# Shaping a nanobody against a PqqD family protein

The target is a PqqD family protein from Bacillaceae, possibly a single domain of it. Its modelled binding site spans helices, strands and connecting loops.

Target sequence: MLLNEELARDCFYQVNKENTCKELNSQMYIWNQQNNTYYKIGEIGTVIWEYCKYPISEQQIVAMLMEDYEVSKEECEQQVEYFLAELLADNLLVKVDLKGCLE

Starting nanobody: EVQLVESGGGLVQAGGSLRLFCAASGFTFSNSEDAWLRQAPGKRREWVATIFDDGNTEYADSVKDRFTISRDNAKNTVSLQMNSLKPEDTAIYFCARLVRRGPSLAELGYFYWGQGTQVTVSS

A model of the two together, with the target as the first chain:
Amino acid sequence: MLLNEELARDCFYQVNKENTCKELNSQMYIWNQQNNTYYKIGEIGTVIWEYCKYPISEQQIVAMLMEDYEVSKEECEQQVEYFLAELLADNLLVKVDLKGCLE
Amino acid sequence: EVQLVESGGGLVQAGGSLRLFCAASGFTFSNSEDAWLRQAPGKRREWVATIFDDGNTEYADSVKDRFTISRDNAKNTVSLQMNSLKPEDTAIYFCARLVRRGPSLAELGYFYWGQGTQVTVSS
């Protein structure tokens, strides 16, 4: 009996490589030419961005952040979820569905 | 509610100078990060200069030593002094201000733009 729908719902994220990045005054900026918008990522956001250079899950991001920062799991999950949703909405990040790739 | 209004554009001969102004309203902080960008007809929007919240500045190579960005926090304005203008500087110039949204831990910032002011440099 197959009980684990979590395998079917695992979501991995990766930076959208079509955007370009520029460092100005030691800070990270992203140019999205499709929507003609410049973005700036904060310090924690930059750490998350670096994790997303390769496919990574929300749970993995939360675990890695909690090793480096003093934050509750609930707060970290909420902020990561919000940040990933913002990046997805502006096509700065893409979903990679590994279930589809394994079929 | 948030507004950026550019002014000071116009027609100028090559080698001339112009000063652009950007008036900001609806923002609630004293130190900001502001930029000027420009867009020539048929081309992509190009970054020109940034003034950071600490007062440091950066310039695109194409305008370095000719353009100066400055900010007056008391008036909530940003300026771009443009000297030694070239026909290649002809563009609509946009003021942009960084606005942060969302939780403080992983905040994503967005640049809001004004409607732009036309600068035309004749040869």

Every structure and outcome here is a model's prediction, untested by experiment. Each trial makes one or more swaps in the incumbent, the best design so far. The starting nanobody cannot be placed reliably on the target.

## 1. Positions 56, 58 and 103

What follows from N to G at position 56 and E to D at position 58 in the binder's CDR2 loop, with P to I at position 103 in CDR3? The variant ranks worse. Neither design has a dependable pose, so contacts cannot say why.

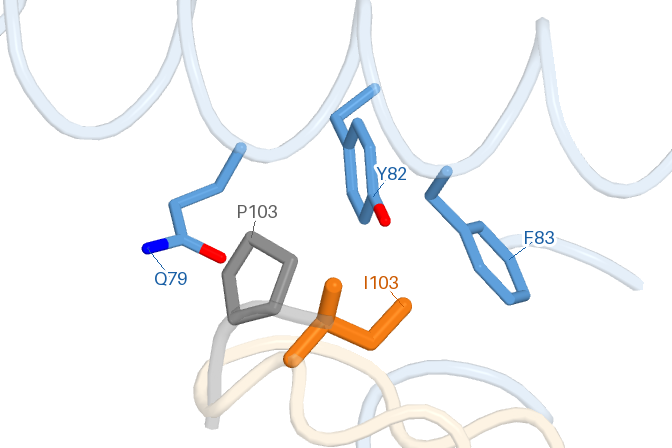
P to I at position 103 with target Q79, Y82 and F83, the old side chain gray, the new orange and target residues blue. In every panel, a dashed line is a polar contact in that particular model; the text goes by what most predictions agree on, which may be fewer bonds.

## 2. Positions 56, 105 and 111

How about N to L at position 56, with L to S at position 105 and F to I at position 111 in CDR3? This is a predicted loss. The placement stays uncertain, and the trial cannot separate the swaps.

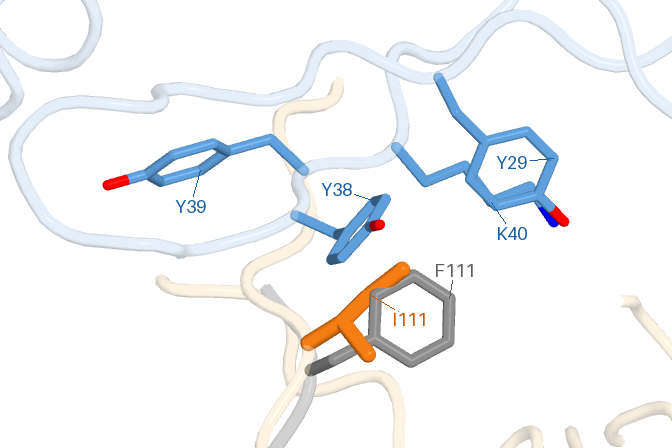
F to I at position 111 with target Y29, Y38, Y39 and K40.

## 3. Position 109

Does G to A at position 109, adding a methyl group to CDR3, matter? Predicted binding is essentially unchanged. No clear pose emerges, and the incumbent stays.

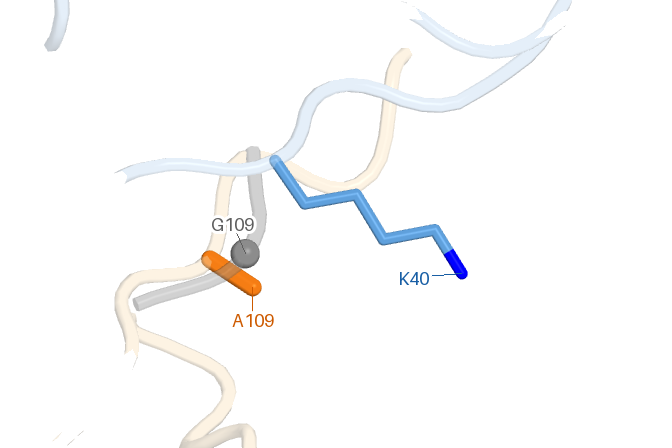
G to A at position 109 with target K40.

## 4. Position 111

What does F to I at position 111 do alone? It scores below the incumbent. Both residues are hydrophobic, so the ring's size or flatness may matter, though no reliable contacts confirm this.

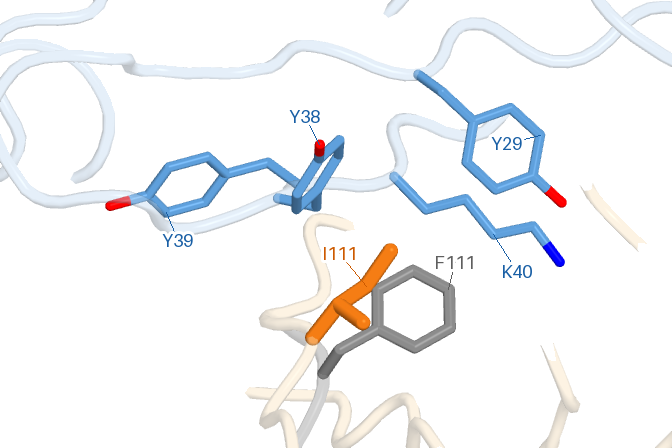
F to I at position 111 beside target Y29, Y38, Y39 and K40.

## 5. Position 33

What if E to R at position 33 reverses a charge in CDR1? The swap is computed to be unfavorable. An acid may suit this position better, but the geometry is unresolved.

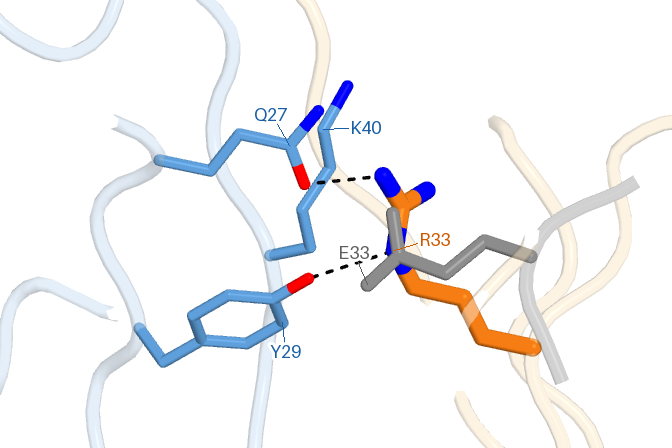
E to R at position 33 with target Q27, Y29 and K40.

## 6. Position 100

And the opposite reversal in CDR3, R to D at position 100? It ranks about level and is not kept. With the pose still unsettled, neither charge shows an advantage.

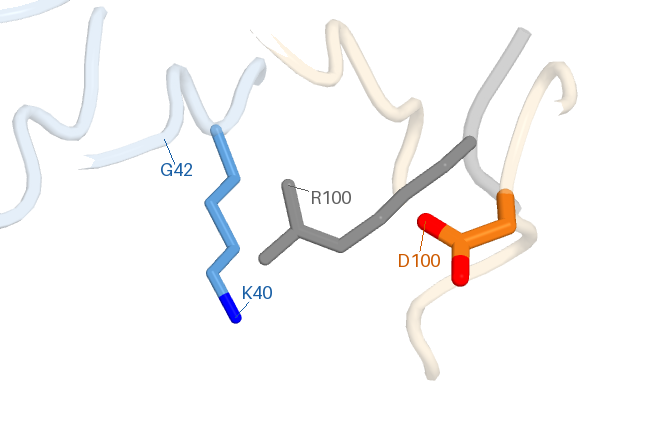
R to D at position 100 with target K40 and G42.

## 7. Positions 33, 52 and 105

What happens when all three loops change, through E to S at position 33, F to Y at position 52 and L to R at position 105? Predicted binding is reduced. There are no trustworthy contacts to single out a cause.

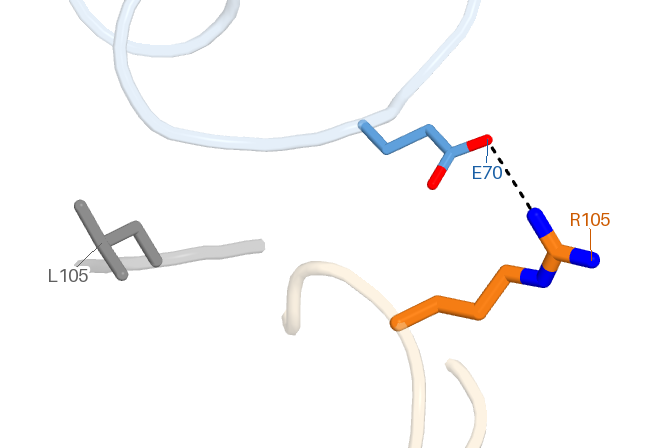
L to R at position 105 with target E70, the old binder laid onto the new pose.

## 8. Position 102

How does CDR3 take G to M at position 102? The ranking hardly moves. A long side chain replaces flexible glycine without settling the pose, and the incumbent stands.

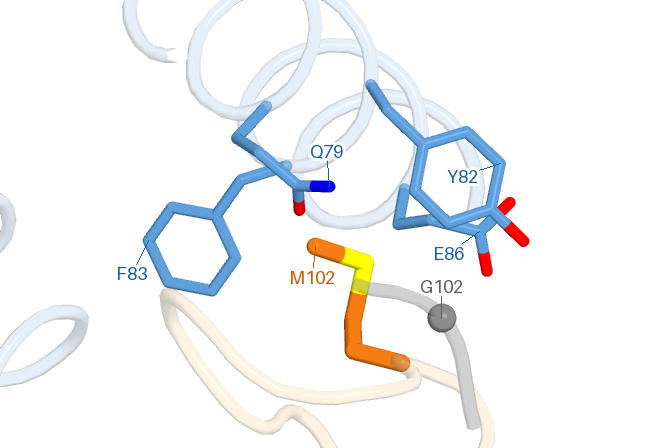
G to M at position 102 with target Q79, Y82, F83 and E86.

## 9. Position 52

What comes of F to K at position 52 in CDR2? The result is a predicted loss. Trading a ring for a charged chain may remove useful nonpolar surface, an inference from chemistry alone.

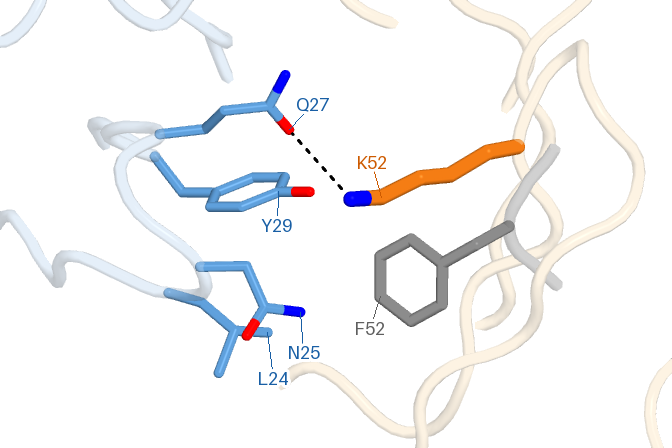
F to K at position 52 with target L24, N25, Q27 and Y29.

## 10. Positions 50, 98 and 108

Where does T to V at position 50 in CDR2 lead, alongside L to T at position 98 and L to P at position 108 in CDR3? The combination ranks worse. No credible pose explains it, and the starting design remains the incumbent.

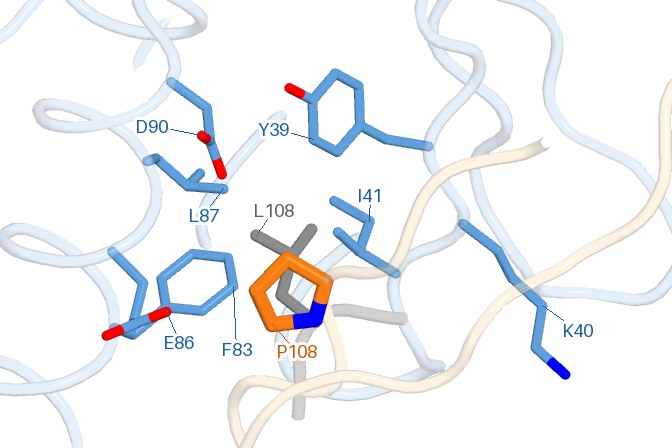
L to P at position 108 with target Y39, I41, F83, E86 and L87.

## 11. Position 105

What about L to F at position 105 in CDR3? Predicted binding is improved, and this becomes the incumbent.

The nanobody now takes a defined position. Its F105 rests against target I44, L65, C76 and Q79, all in helices, and its backbone hydrogen-bonds to Q79. The broad ring plausibly fills this largely nonpolar patch better than leucine and anchors the loop. The earlier losses with serine and arginine here fit that reading, although both came with other swaps.

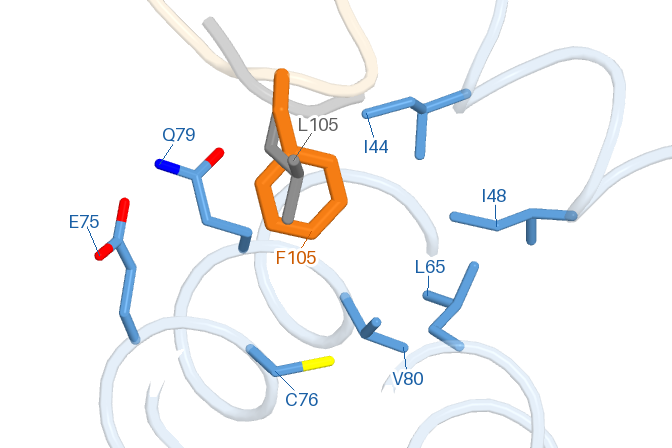
L to F at position 105 with target I44, L65, C76 and Q79.

## 12. Position 101

With F105 in place, what does R to H at position 101 in CDR3 do? It scores about the same and is not carried forward.

Binder R101 only grazes target E86 and D90, and histidine makes no lasting contact. The binder's framework W113 also leaves target N36. Apparently these contacts contribute little in this incumbent.

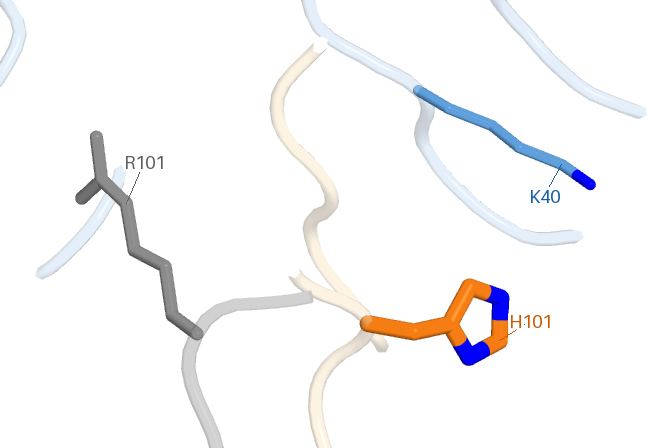
R to H at position 101 with target K40, the old binder laid onto the new pose.

## 13. Position 107

How does E to P at position 107 in CDR3 fare? It ranks better and becomes the incumbent.

Binder E107 shares a backbone hydrogen bond with target G42, whereas proline only brushes target K40, I41, G42 and F83. Elsewhere, binder P103 gains contact with target F83 and the backbone of binder S104 bonds to target Q79, while binder W113 loses target W31. Proline's own contacts do not explain the gain. Its ring restricts the backbone, which may hold neighboring residues against the target.

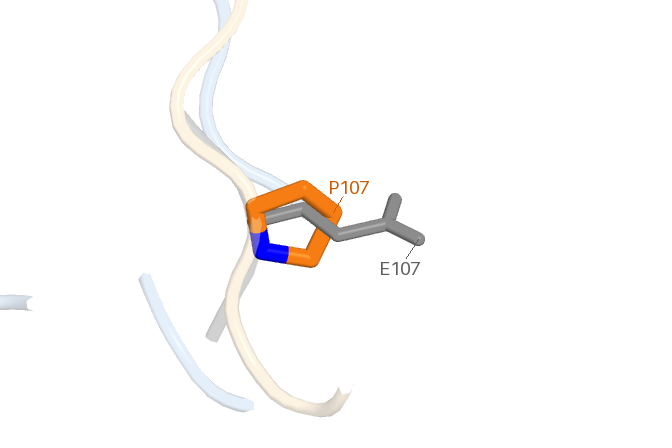
E to P at position 107, with no target residue near enough to draw.

## 14. Position 101

What should we expect from R to S at position 101? This is computed to be unfavorable, so arginine stays.

In the present incumbent, R101 lies against target E86 and forms salt bridges with E86 and D90. Short, neutral serine holds neither. The binder also loses the contacts of P103, S104 and A106 with target F83, Q79 and I44 respectively, though its R44 gains target Q33. Replacing arginine may cost more than in trial 12 because it is now engaged, or because serine supports the loop less well than histidine.

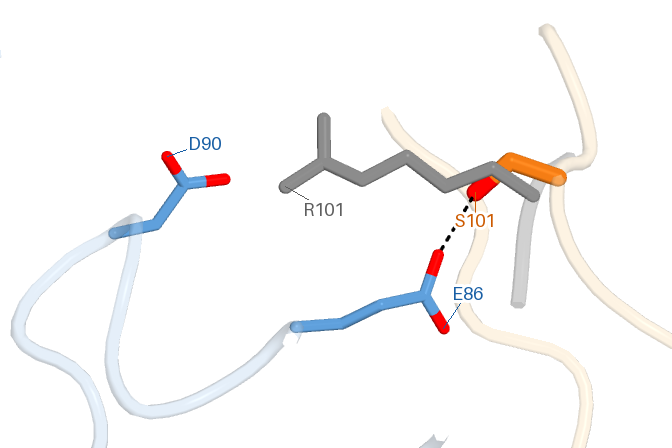
R to S at position 101 with target E86 and D90.

## 15. Positions 101, 103 and 108

What if CDR3 takes R to K at position 101, P to G at position 103 and L to W at position 108? Together they bring a predicted gain, and all enter the incumbent.

Binder L108 touches target Y39, E86, L87 and L92; tryptophan instead spreads across I41, Y82, F83, E86 and L87. Binder G103 gives up proline's contacts with target Q79, Y82 and F83 for a backbone hydrogen bond to Q79. Binder K101 loses the salt bridges and merely skims target Y82.

Nearby, binder F105 picks up target L65, Y69 and V71, while binder S104 loses its bond to target Q79 and binder A106 leaves target F83. Tryptophan may be taking over aromatic surface that proline vacates, but no swap can be credited alone.

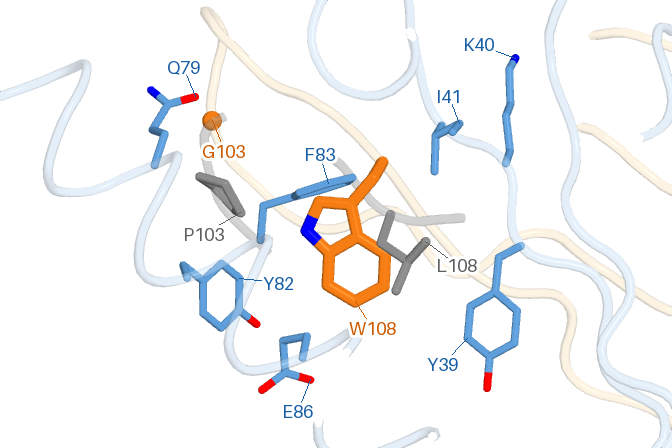
L to W at position 108 and P to G at position 103 with target I41, Q79, Y82, F83 and E86.

## 16. Positions 56, 105 and 109

What results from N to L at position 56, F to H at position 105 and G to I at position 109? The variant scores far below the incumbent and is dropped.

It no longer has a reliable placement. In the incumbent, N56 hardly reaches target N25, F105 occupies the patch around target I44 and L65, and G109 pairs its backbone with that of target K40. More polar histidine may suit the patch poorly, and branched isoleucine may crowd the backbone pairing, but their effects cannot be separated.

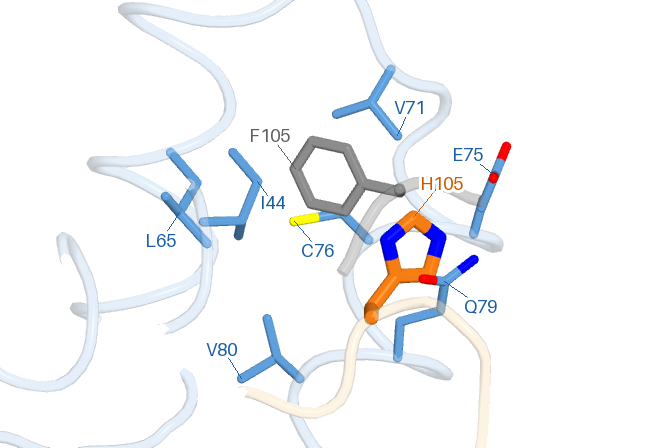
F to H at position 105 with target I44, L65, V71, C76 and Q79, the variant laid onto the earlier design's pose.

## What the target wants

The best design comes from trial 15 and ranks far better than the start, with a moderately confident predicted interface. It carries forward K101, G103, F105, P107 and W108.

Final nanobody: EVQLVESGGGLVQAGGSLRLFCAASGFTFSNSEDAWLRQAPGKRREWVATIFDDGNTEYADSVKDRFTISRDNAKNTVSLQMNSLKPEDTAIYFCARLVRKGGSFAPWGYFYWGQGTQVTVSS

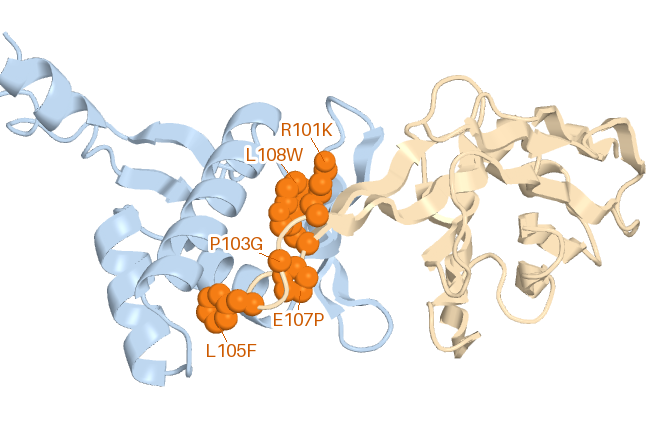
The whole final complex, target pale blue and binder pale orange, with side chains that differ from the start as orange spheres.

The predictions favor aromatic CDR3 side chains against the target's helices. Binder F105, by target I44 and L65, has the clearest support. Binder W108, by target Y82 and F83, is favored in combination with G103 and K101. Proline is preferred at position 107, perhaps for loop shape. In the final model, binder P107, G109 and F111 pair their backbones with target G42, K40 and Y38 respectively.

Along the target's strands, the predictions favor keeping an acid at binder position 33, which forms a salt bridge with target K40. They also favor the rings of binder F52, against target L24 and N25, and binder F111, against target Y29 and Y38. The binder's framework L37, R45, W47 and W113 cover the area around target W31 and Y38, though no trial varies them.

The swaps to avoid, by these predictions, are arginine at binder position 33, lysine at 52, serine at 101 and isoleucine at 111. Polar residues at 105 and bulk at 109 also look unfavorable, but that evidence comes only from combined swaps.